# Shaping a nanobody against a zinc ribbon protein

The starting design was a 113-residue nanobody that set its three CDR loops and some framework against helices and loops of a putative zinc ribbon domain-containing protein from Eubacteriales. All structures and binding outcomes here were computed, not measured.

Target sequence: MDMMEMKDMKICQSCGMPMKEDQFGTNADGSKNDTYCCYCYKDGEFAQNCTMEEMADFCAPFEVEGGRSKTVEEAKEGLMTYFSTLLRWKEK

Starting nanobody: QVQLQESGGGLVQAGGSLRLSCAASGNISSINNNGWYRQAPGKEREFVAAIYNEVNTAYADSVKGRFTISRDNAKNTVYLQMNSLKPEDTAVYYCASGFGSYWGQGTQVTVSS

A model of the two together, with the target as the first chain:
Amino acid sequence: MDMMEMKDMKICQSCGMPMKEDQFGTNADGSKNDTYCCYCYKDGEFAQNCTMEEMADFCAPFEVEGGRSKTVEEAKEGLMTYFSTLLRWKEK
Amino acid sequence: QVQLQESGGGLVQAGGSLRLSCAASGNISSINNNGWYRQAPGKEREFVAAIYNEVNTAYADSVKGRFTISRDNAKNTVYLQMNSLKPEDTAVYYCASGFGSYWGQGTQVTVSS
């Protein structure tokens, strides 16, 4: 049975991927962080000093592979727009 | 700081195979994303393959079915198996990690006709 309610699914505010509880990042004190995934956020810090554009460049091929975009160029454009709404990247 | 070192490039005849390696060292504990890119003389760098979470992979259309990316977490090494090589695959191949934050110096692959 593969049922997930959208209200129970957290979306990483850095890379945009859905997270299960075992994929949550960690805060400086070792507790789980449910805002960012464990690949993006560890020990209270982002794991890499990438830019939003660099993140979009990395993620774009996966959008094509998943069928959400036809080309990497189209995927990157969509990801740049999407990422600008995420907490890590949005301007305040 | 993460350092990446590519190896395994060289000269090969069309139809042949090569296996590229990218060894990571330094503060690598959080890095679970790796990519291969290539740049031919006079052209922009282009995406070749990427792996995320050891199992999620993506490939450029031009290499699908011929190239395979994989990762050996015990060795902190990413591989690119390149089969059925064509002259159009000639380029310097770069590995990248950390969502593009870290890059190797590149390894030359030359495919002769």
């Amino acid at each position: 049975m593969d049922m997930m309610e959208m209200k129970d699914m957290k979306i990483c505010q850095s890379c945009g991927m859905p997270m299960k509880e075992d994929q949550f990042g960690t805060n400086a004190d070792g507790s789980k962080n449910d805002t960012y995934c464990c690949y993006c956020y560890k020990d209270g810090e982002f794991a890499q000093n990438c830019t939003m554009e660099e993140m979009a460049d990395f993620c774009a091929p996966f959008e094509v592979e998943g069928g959400r975009s036809k080309t990497v160029e189209e995927a990157k454009e969509g990801l740049m727009t999407y990422f600008s709404t995420l907490l890590r990247w949005k301007e305040k | 700081q993460v350092q990446l070192q590519e190896s395994g490039g060289g000269l090969v005849q069309a139809g042949g195979s090569l296996r590229l390696s990218c060894a990571a060292s330094g503060n690598i504990s959080s890095i679970n994303n790796n990519g291969w890119y290539r740049q031919a003389p006079g052209k922009e760098r282009e995406f070749v393959a990427a792996i995320y979470n050891e199992v999620n992979t993506a490939y450029a259309d031009s290499v699908k079915g011929r190239f395979t990316i994989s990762r050996d977490n015990a060795k902190n090494t990413v591989y690119l198996q390149m089969n059925s090589l064509k002259p159009e695959d000639t380029a310097v191949y770069y590995c990248a990690s950390g969502f593009g934050s870290y890059w190797g110096q590149g390894t030359q692959v030359t495919v002769s006709s």

Numbering is sequential along each chain, not by an antibody scheme. The binder's Ala50 and Tyr52, in CDR2, rested on the target's helical Phe58 and Phe62, while Phe99 in CDR3 lay against a patch including target Met55 and Phe58. From the framework, Phe47 met target Pro61, and Lys64 formed a salt bridge with target Glu65. All mutations were in the binder.

## 1. Alanine 50 to valine

This mutation was predicted to be harmful. Ala50 had rested on target Phe58 and Phe62, and the mutant had no reliable pose, suggesting too little room for a branched side chain.

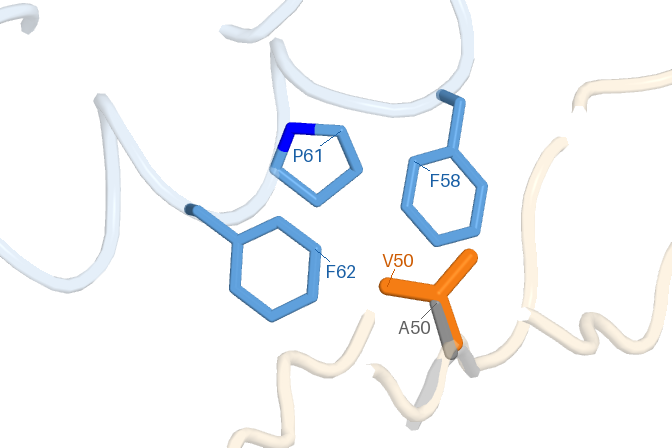
Alanine 50 (gray) to valine (orange), with target Phe58, Pro61 and Phe62 (blue). In every panel, a dashed line is a polar contact in that particular model; a bond that most other predictions lack is treated as absent in the text.

## 2. Serine 30 to proline, glycine 98 to leucine

The prediction for this pair was harmful. Both original residues had only grazed the target near Gln48, and the mutant could not be placed confidently. Either mutation might have strained its loop.

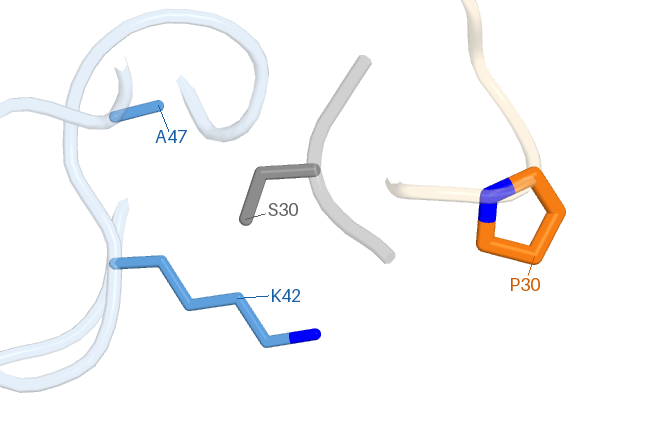
Serine 30 to proline, overlaid on the earlier pose, with target Lys42 and Ala47.

## 3. Asparagine 33 to methionine, tyrosine 59 to tryptophan

Together, these were predicted to be harmful. Asn33 had leaned on target Phe58, while Tyr59 only brushed target Glu65. Both side chains grew, but with the pose uncertain, neither could be singled out.

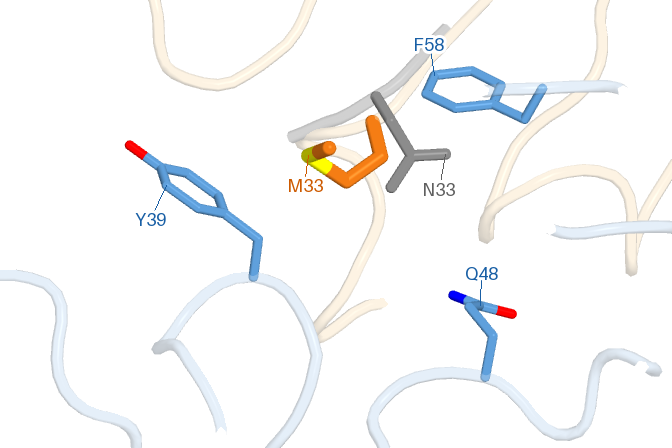
Asparagine 33 to methionine, with target Tyr39, Gln48 and Phe58.

## 4. Asparagine 32 to aspartate, isoleucine 51 to leucine

These mutations were predicted to be harmless, but brought no gain and were not kept. Both preserved side-chain size: Asp32 still met target Tyr39, and Leu51 still skimmed target Phe58 and Phe62.

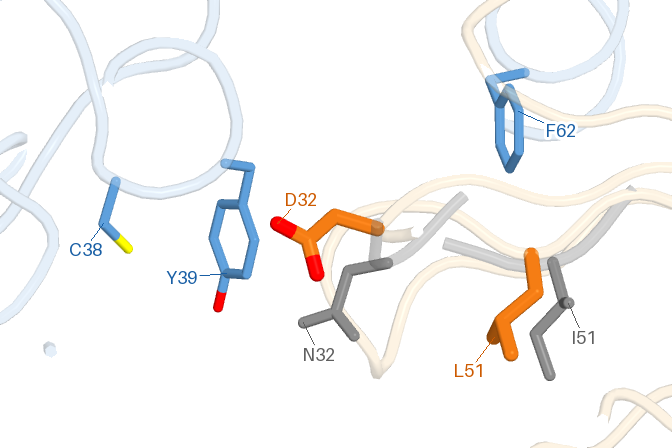
Asparagine 32 to aspartate and isoleucine 51 to leucine, with target Tyr39 and Phe62.

## 5. Tyrosine 52 to glycine, tyrosine 59 to tryptophan

Harm was predicted here. Tyr52 had covered target Met17, Tyr39, Phe58 and Phe62, and no dependable pose remained. Losing the ring plausibly exposed that hydrophobic patch, although the tryptophan may have contributed.

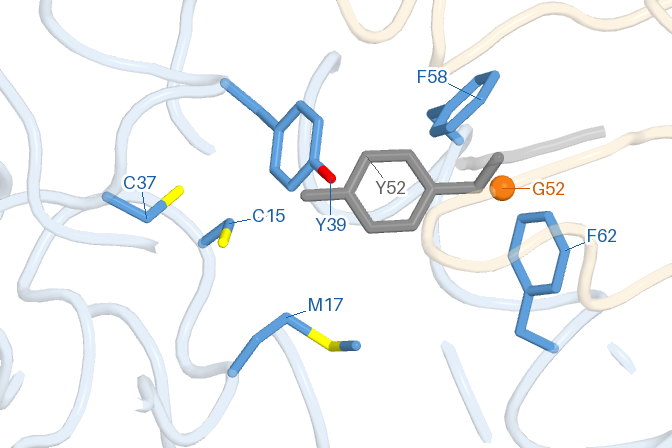
Tyrosine 52 to glycine, with target Met17, Tyr39, Phe58 and Phe62.

## 6. Alanine 50 to tyrosine

Tyrosine was predicted to be harmful. The mutant found no convincing pose, probably because a ring could not fit where a methyl group had met target Phe58 and Phe62.

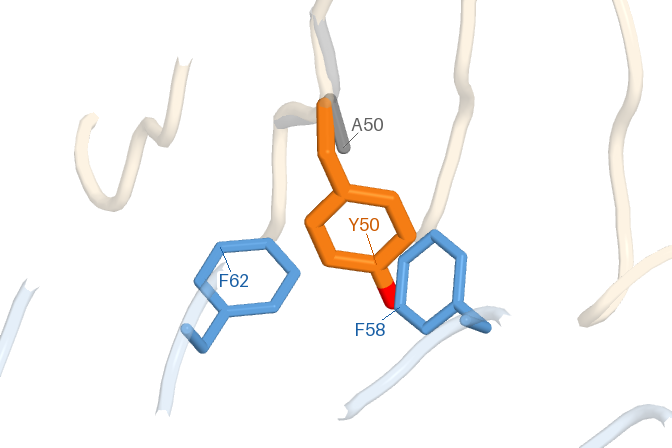
Alanine 50 to tyrosine, overlaid on the earlier pose, with target Phe58 and Phe62.

## 7. Asparagine 56 to aspartate, glycine 100 to leucine

Predicted to be helpful, this pair replaced the start as the best design so far. Asp56 kept the contact with target Phe62. Where Gly100 had only grazed target Glu54, Leu100 lay against target Asp57 and Phe58, and neighboring Ser101 reached target Cys50. Extra hydrophobic cover was a plausible cause, though the two mutations were not separated.

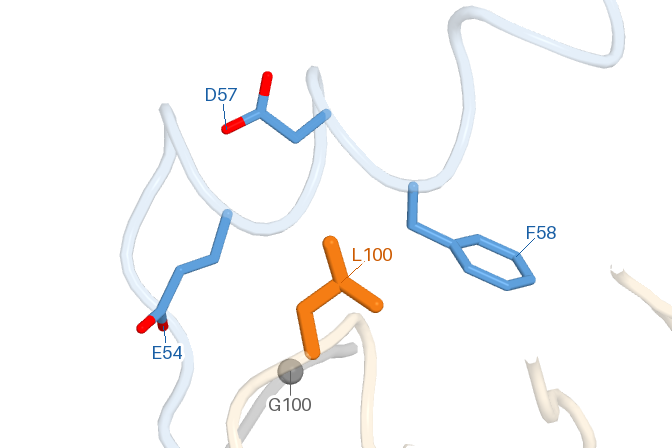
Glycine 100 to leucine, with target Glu54, Asp57 and Phe58.

## 8. Serine 30 to aspartate, serine 101 to arginine

Against the new best design, these were predicted to be harmful. Asp30 traded contact with target Tyr39 for a salt bridge to target Lys42, which lost its hydrogen bond to binder Ser29. Arg101 added a hydrogen bond to the backbone of target Asn49. Such polar contacts may not have repaid the cost of shedding water.

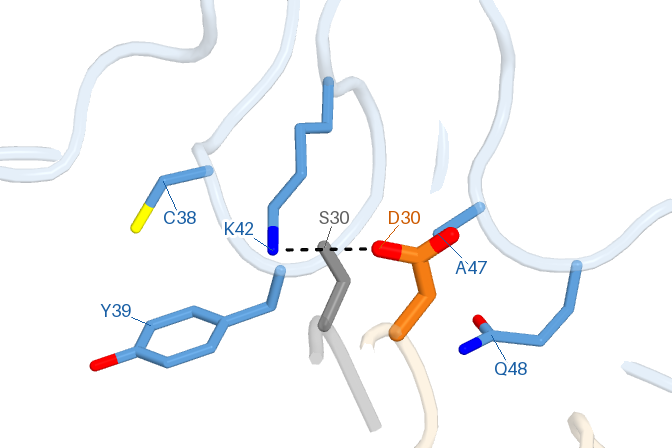
Serine 30 to aspartate, with target Tyr39, Lys42 and Gln48.

## 9. Asparagine 33 to tyrosine, glycine 98 to methionine

This combination was predicted to be very harmful. Asn33 had been hydrogen bonding to target Gln48 and touching target Phe58, while Gly98 made little contact. With both enlarged, the pose became uncertain.

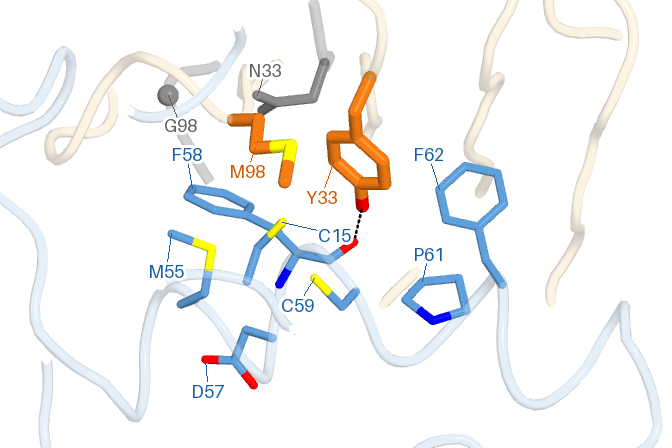
Asparagine 33 to tyrosine and glycine 98 to methionine, with target Met55, Phe58 and Phe62.

## 10. Asparagine 33 to tyrosine

Alone, this mutation was still predicted to be very harmful, so the methionine was not needed for the damage. Again no reliable pose emerged. The site beside target Gln48 and Phe58 seemed to suit a compact polar residue.

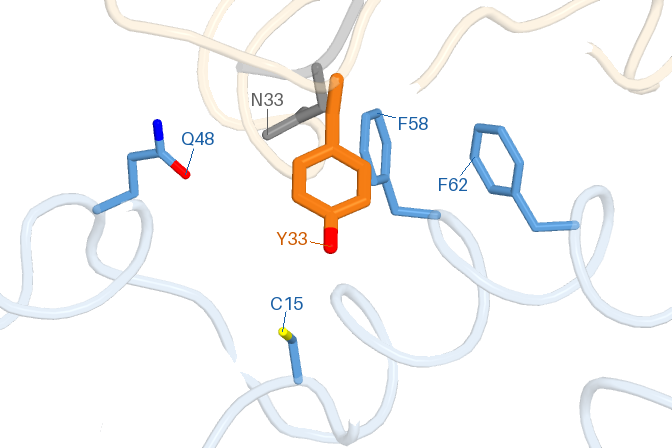
Asparagine 33 to tyrosine, with target Gln48, Phe58 and Phe62.

## 11. Serine 30 to glycine, serine 101 to glycine

Removing both side chains was predicted to be harmful. Gly30 kept its backbone hydrogen bond to target Gln48 but lost target Tyr39, and Gly101 only brushed target Cys50. Lost packing or looser loops could account for this.

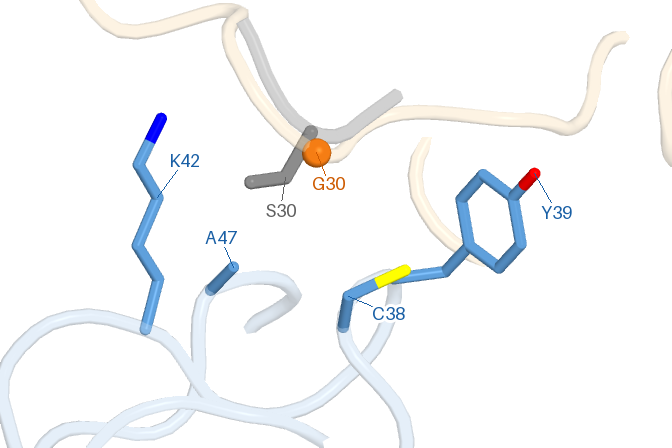
Serine 30 to glycine, with target Tyr39, Lys42 and Ala47.

## 12. Asparagine 32 to glycine, asparagine 34 to aspartate

The pair was predicted to be helpful and was carried forward. Gly32 gave up contact with target Tyr39, and position 34 still hardly reached target Phe58. Elsewhere, binder Asn53 gained a hydrogen bond to target Tyr39, and binder Tyr52 reached target Cys15. The mutated residues' own contacts did not explain the gain; CDR1 may have settled differently.

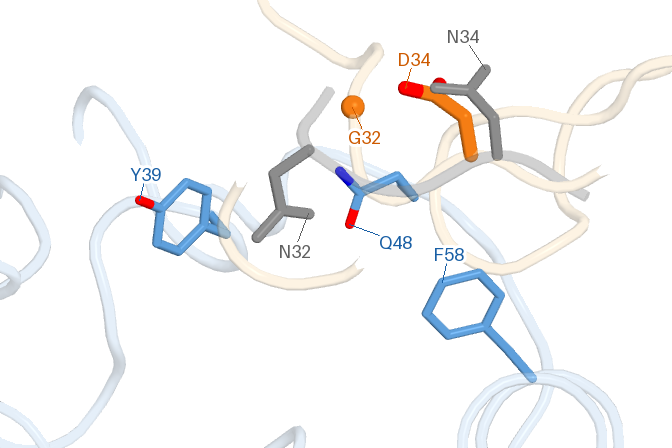
Asparagine 32 to glycine and asparagine 34 to aspartate, with target Tyr39, Gln48 and Phe58.

## 13. Alanine 50 to phenylalanine

A strongly harmful effect was predicted. Phe50 touched target Pro61 as well as Phe58 and Phe62, but more contact need not mean a better fit. Like valine and tyrosine, it probably crowded the site.

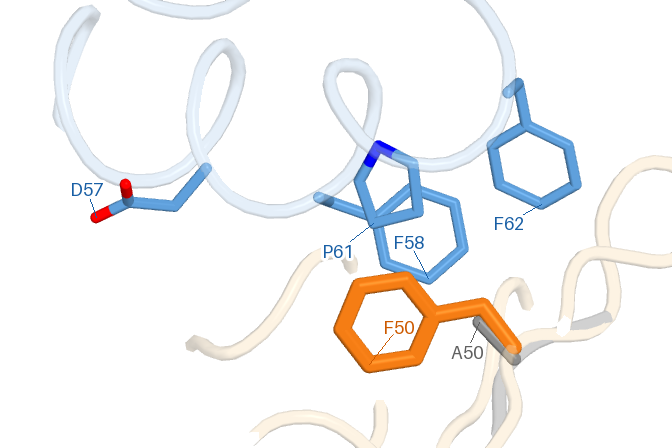
Alanine 50 to phenylalanine, with target Phe58, Pro61 and Phe62.

## 14. Serine 30 to leucine, leucine 100 to glutamate

These were predicted to be very harmful, leaving no trustworthy pose. Ser30 had made a backbone hydrogen bond to target Gln48, and Leu100 had covered target Asp57 and Phe58. Glutamate could repel that aspartate, though bulk at position 30 might also have mattered.

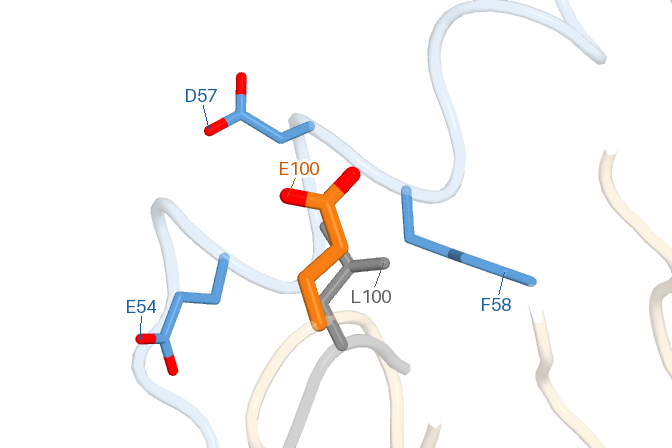
Leucine 100 to glutamate, with target Glu54, Asp57 and Phe58.

## 15. Tyrosine 52 to arginine

Arginine was predicted to be very helpful, making this mutant the best design so far. It lost tyrosine's contact with target Cys15 but kept target Met17, Phe58 and Phe62, despite the like charge of target Arg68 nearby. Binder Asn53 now used its backbone to hydrogen bond to target Tyr39, and binder Phe99 gained contact with target Cys50. Arginine's long, flexible chain may have covered the patch while letting neighbors settle, though the contacts did not fully explain so large a gain.

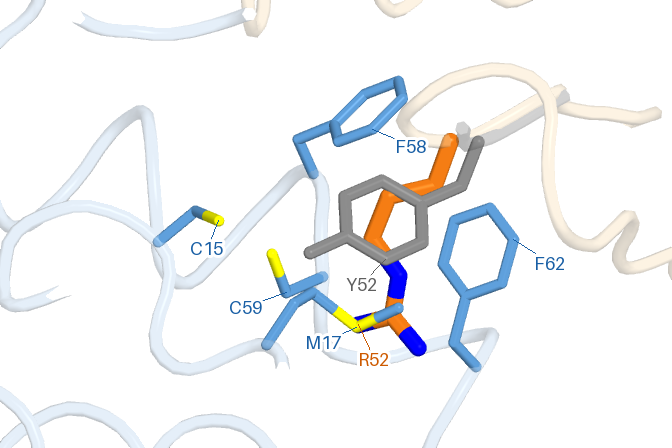
Tyrosine 52 to arginine, with target Cys15, Met17, Phe58 and Phe62.

## 16. Arginine 52 to valine

This shortening was predicted to be very harmful. Val52 still met target Phe58 and Phe62 but missed target Met17, and binder Asn53 lost its backbone bond to target Tyr39. Reach appeared to be part of arginine's advantage.

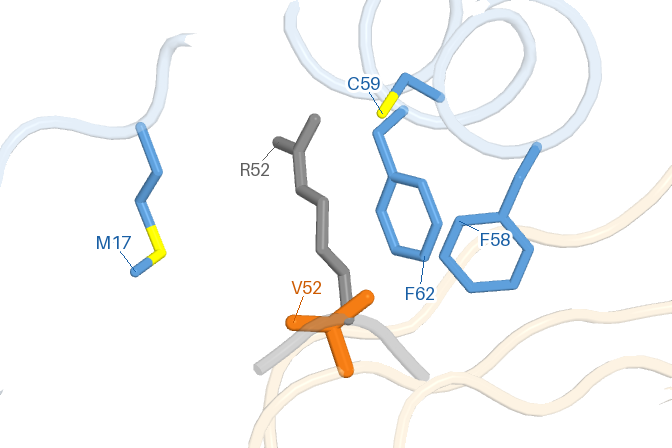
Arginine 52 to valine, with target Met17, Phe58 and Phe62.

## 17. Arginine 52 to proline

Proline, too, was predicted to do great harm. It fell short of target Met17, while binder Asp56 lost target Phe62 and binder Glu54 lost target Tyr39. Its rigid ring may have distorted CDR2.

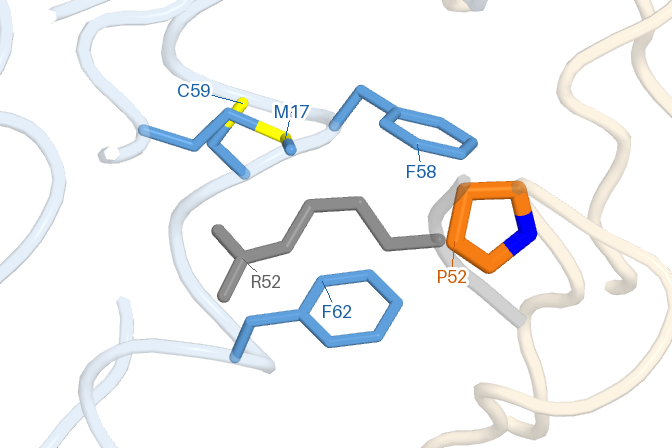
Arginine 52 to proline, with target Met17, Phe58 and Phe62.

## 18. Arginine 52 to phenylalanine, glycine 98 to aspartate

The predicted effect was very harmful. Phe52 retained target Met17, Phe58 and Phe62, but Asp98 sat near target Ala47 and Gln48, and binder Ser30 lost its hydrogen bonds to both. The aspartate may have disturbed that edge, or phenylalanine, like tyrosine, may have fitted less well than arginine.

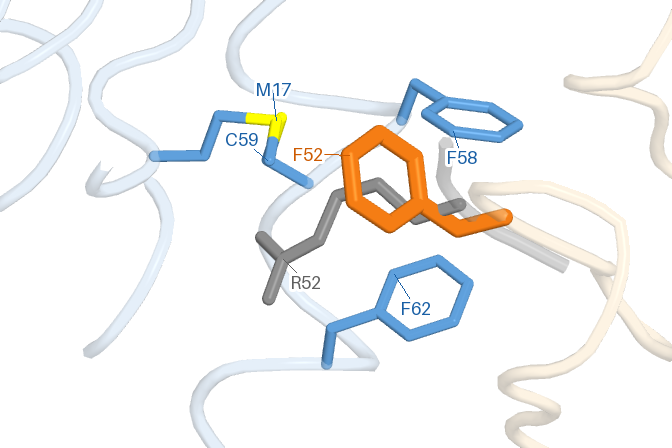
Arginine 52 to phenylalanine, with target Met17, Phe58 and Phe62.

## 19. Aspartate 34 to asparagine, leucine 100 to glycine

Restoring these starting residues was predicted to be harmful. Position 34 stayed marginal, whereas Gly100 lost target Asp57 and only grazed target Phe58. This supported a packing role for leucine without isolating it.

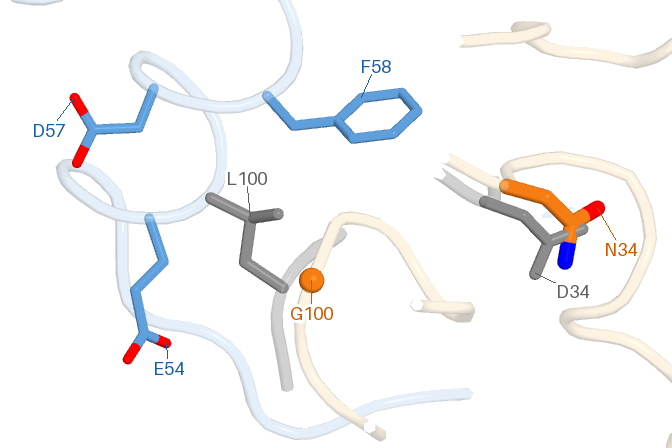
Leucine 100 to glycine and aspartate 34 to asparagine, with target Glu54, Asp57 and Phe58.

## The final design

Mutant 15 was the best overall, with a confidently modelled interface and far better predicted binding than the start. It carried asparagine 32 to glycine, asparagine 34 to aspartate, tyrosine 52 to arginine, asparagine 56 to aspartate and glycine 100 to leucine.

Final sequence: QVQLQESGGGLVQAGGSLRLSCAASGNISSIGNDGWYRQAPGKEREFVAAIRNEVDTAYADSVKGRFTISRDNAKNTVYLQMNSLKPEDTAVYYCASGFLSYWGQGTQVTVSS

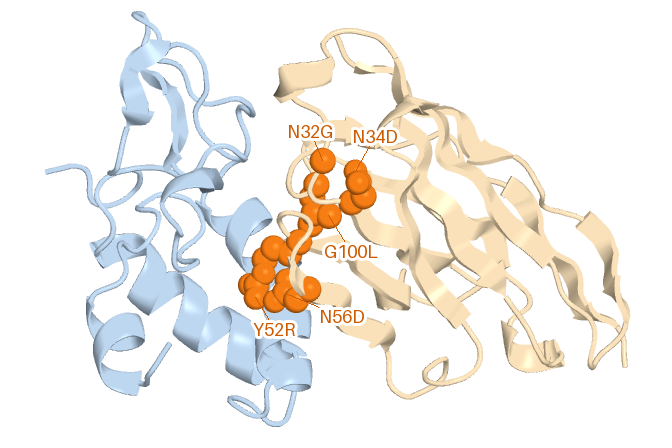
The final complex, with the target pale blue, the binder pale orange and side chains that differ from the start as orange spheres.

## What this target wants

The predictions favored close cover of the target's Phe58 and Phe62. On the binder, that meant a tiny alanine at 50, a compact asparagine at 33, a long arginine at 52 reaching target Met17, and hydrophobic Phe99 and Leu100. Around this core, binder Ser30 and Asn53 supplied hydrogen bonds, Phe47 and Ala58 added packing, and Lys64 paired with target Glu65. Binder positions 47, 53, 58, 64 and 99 were never varied, and Gly32, Asp34, Asp56 and Leu100 were favored only within pairs.

The predictions argued against bulk at binder positions 33 and 50, short or aromatic replacements for Arg52, and the combinations that replaced Ser30, Gly98 or Leu100.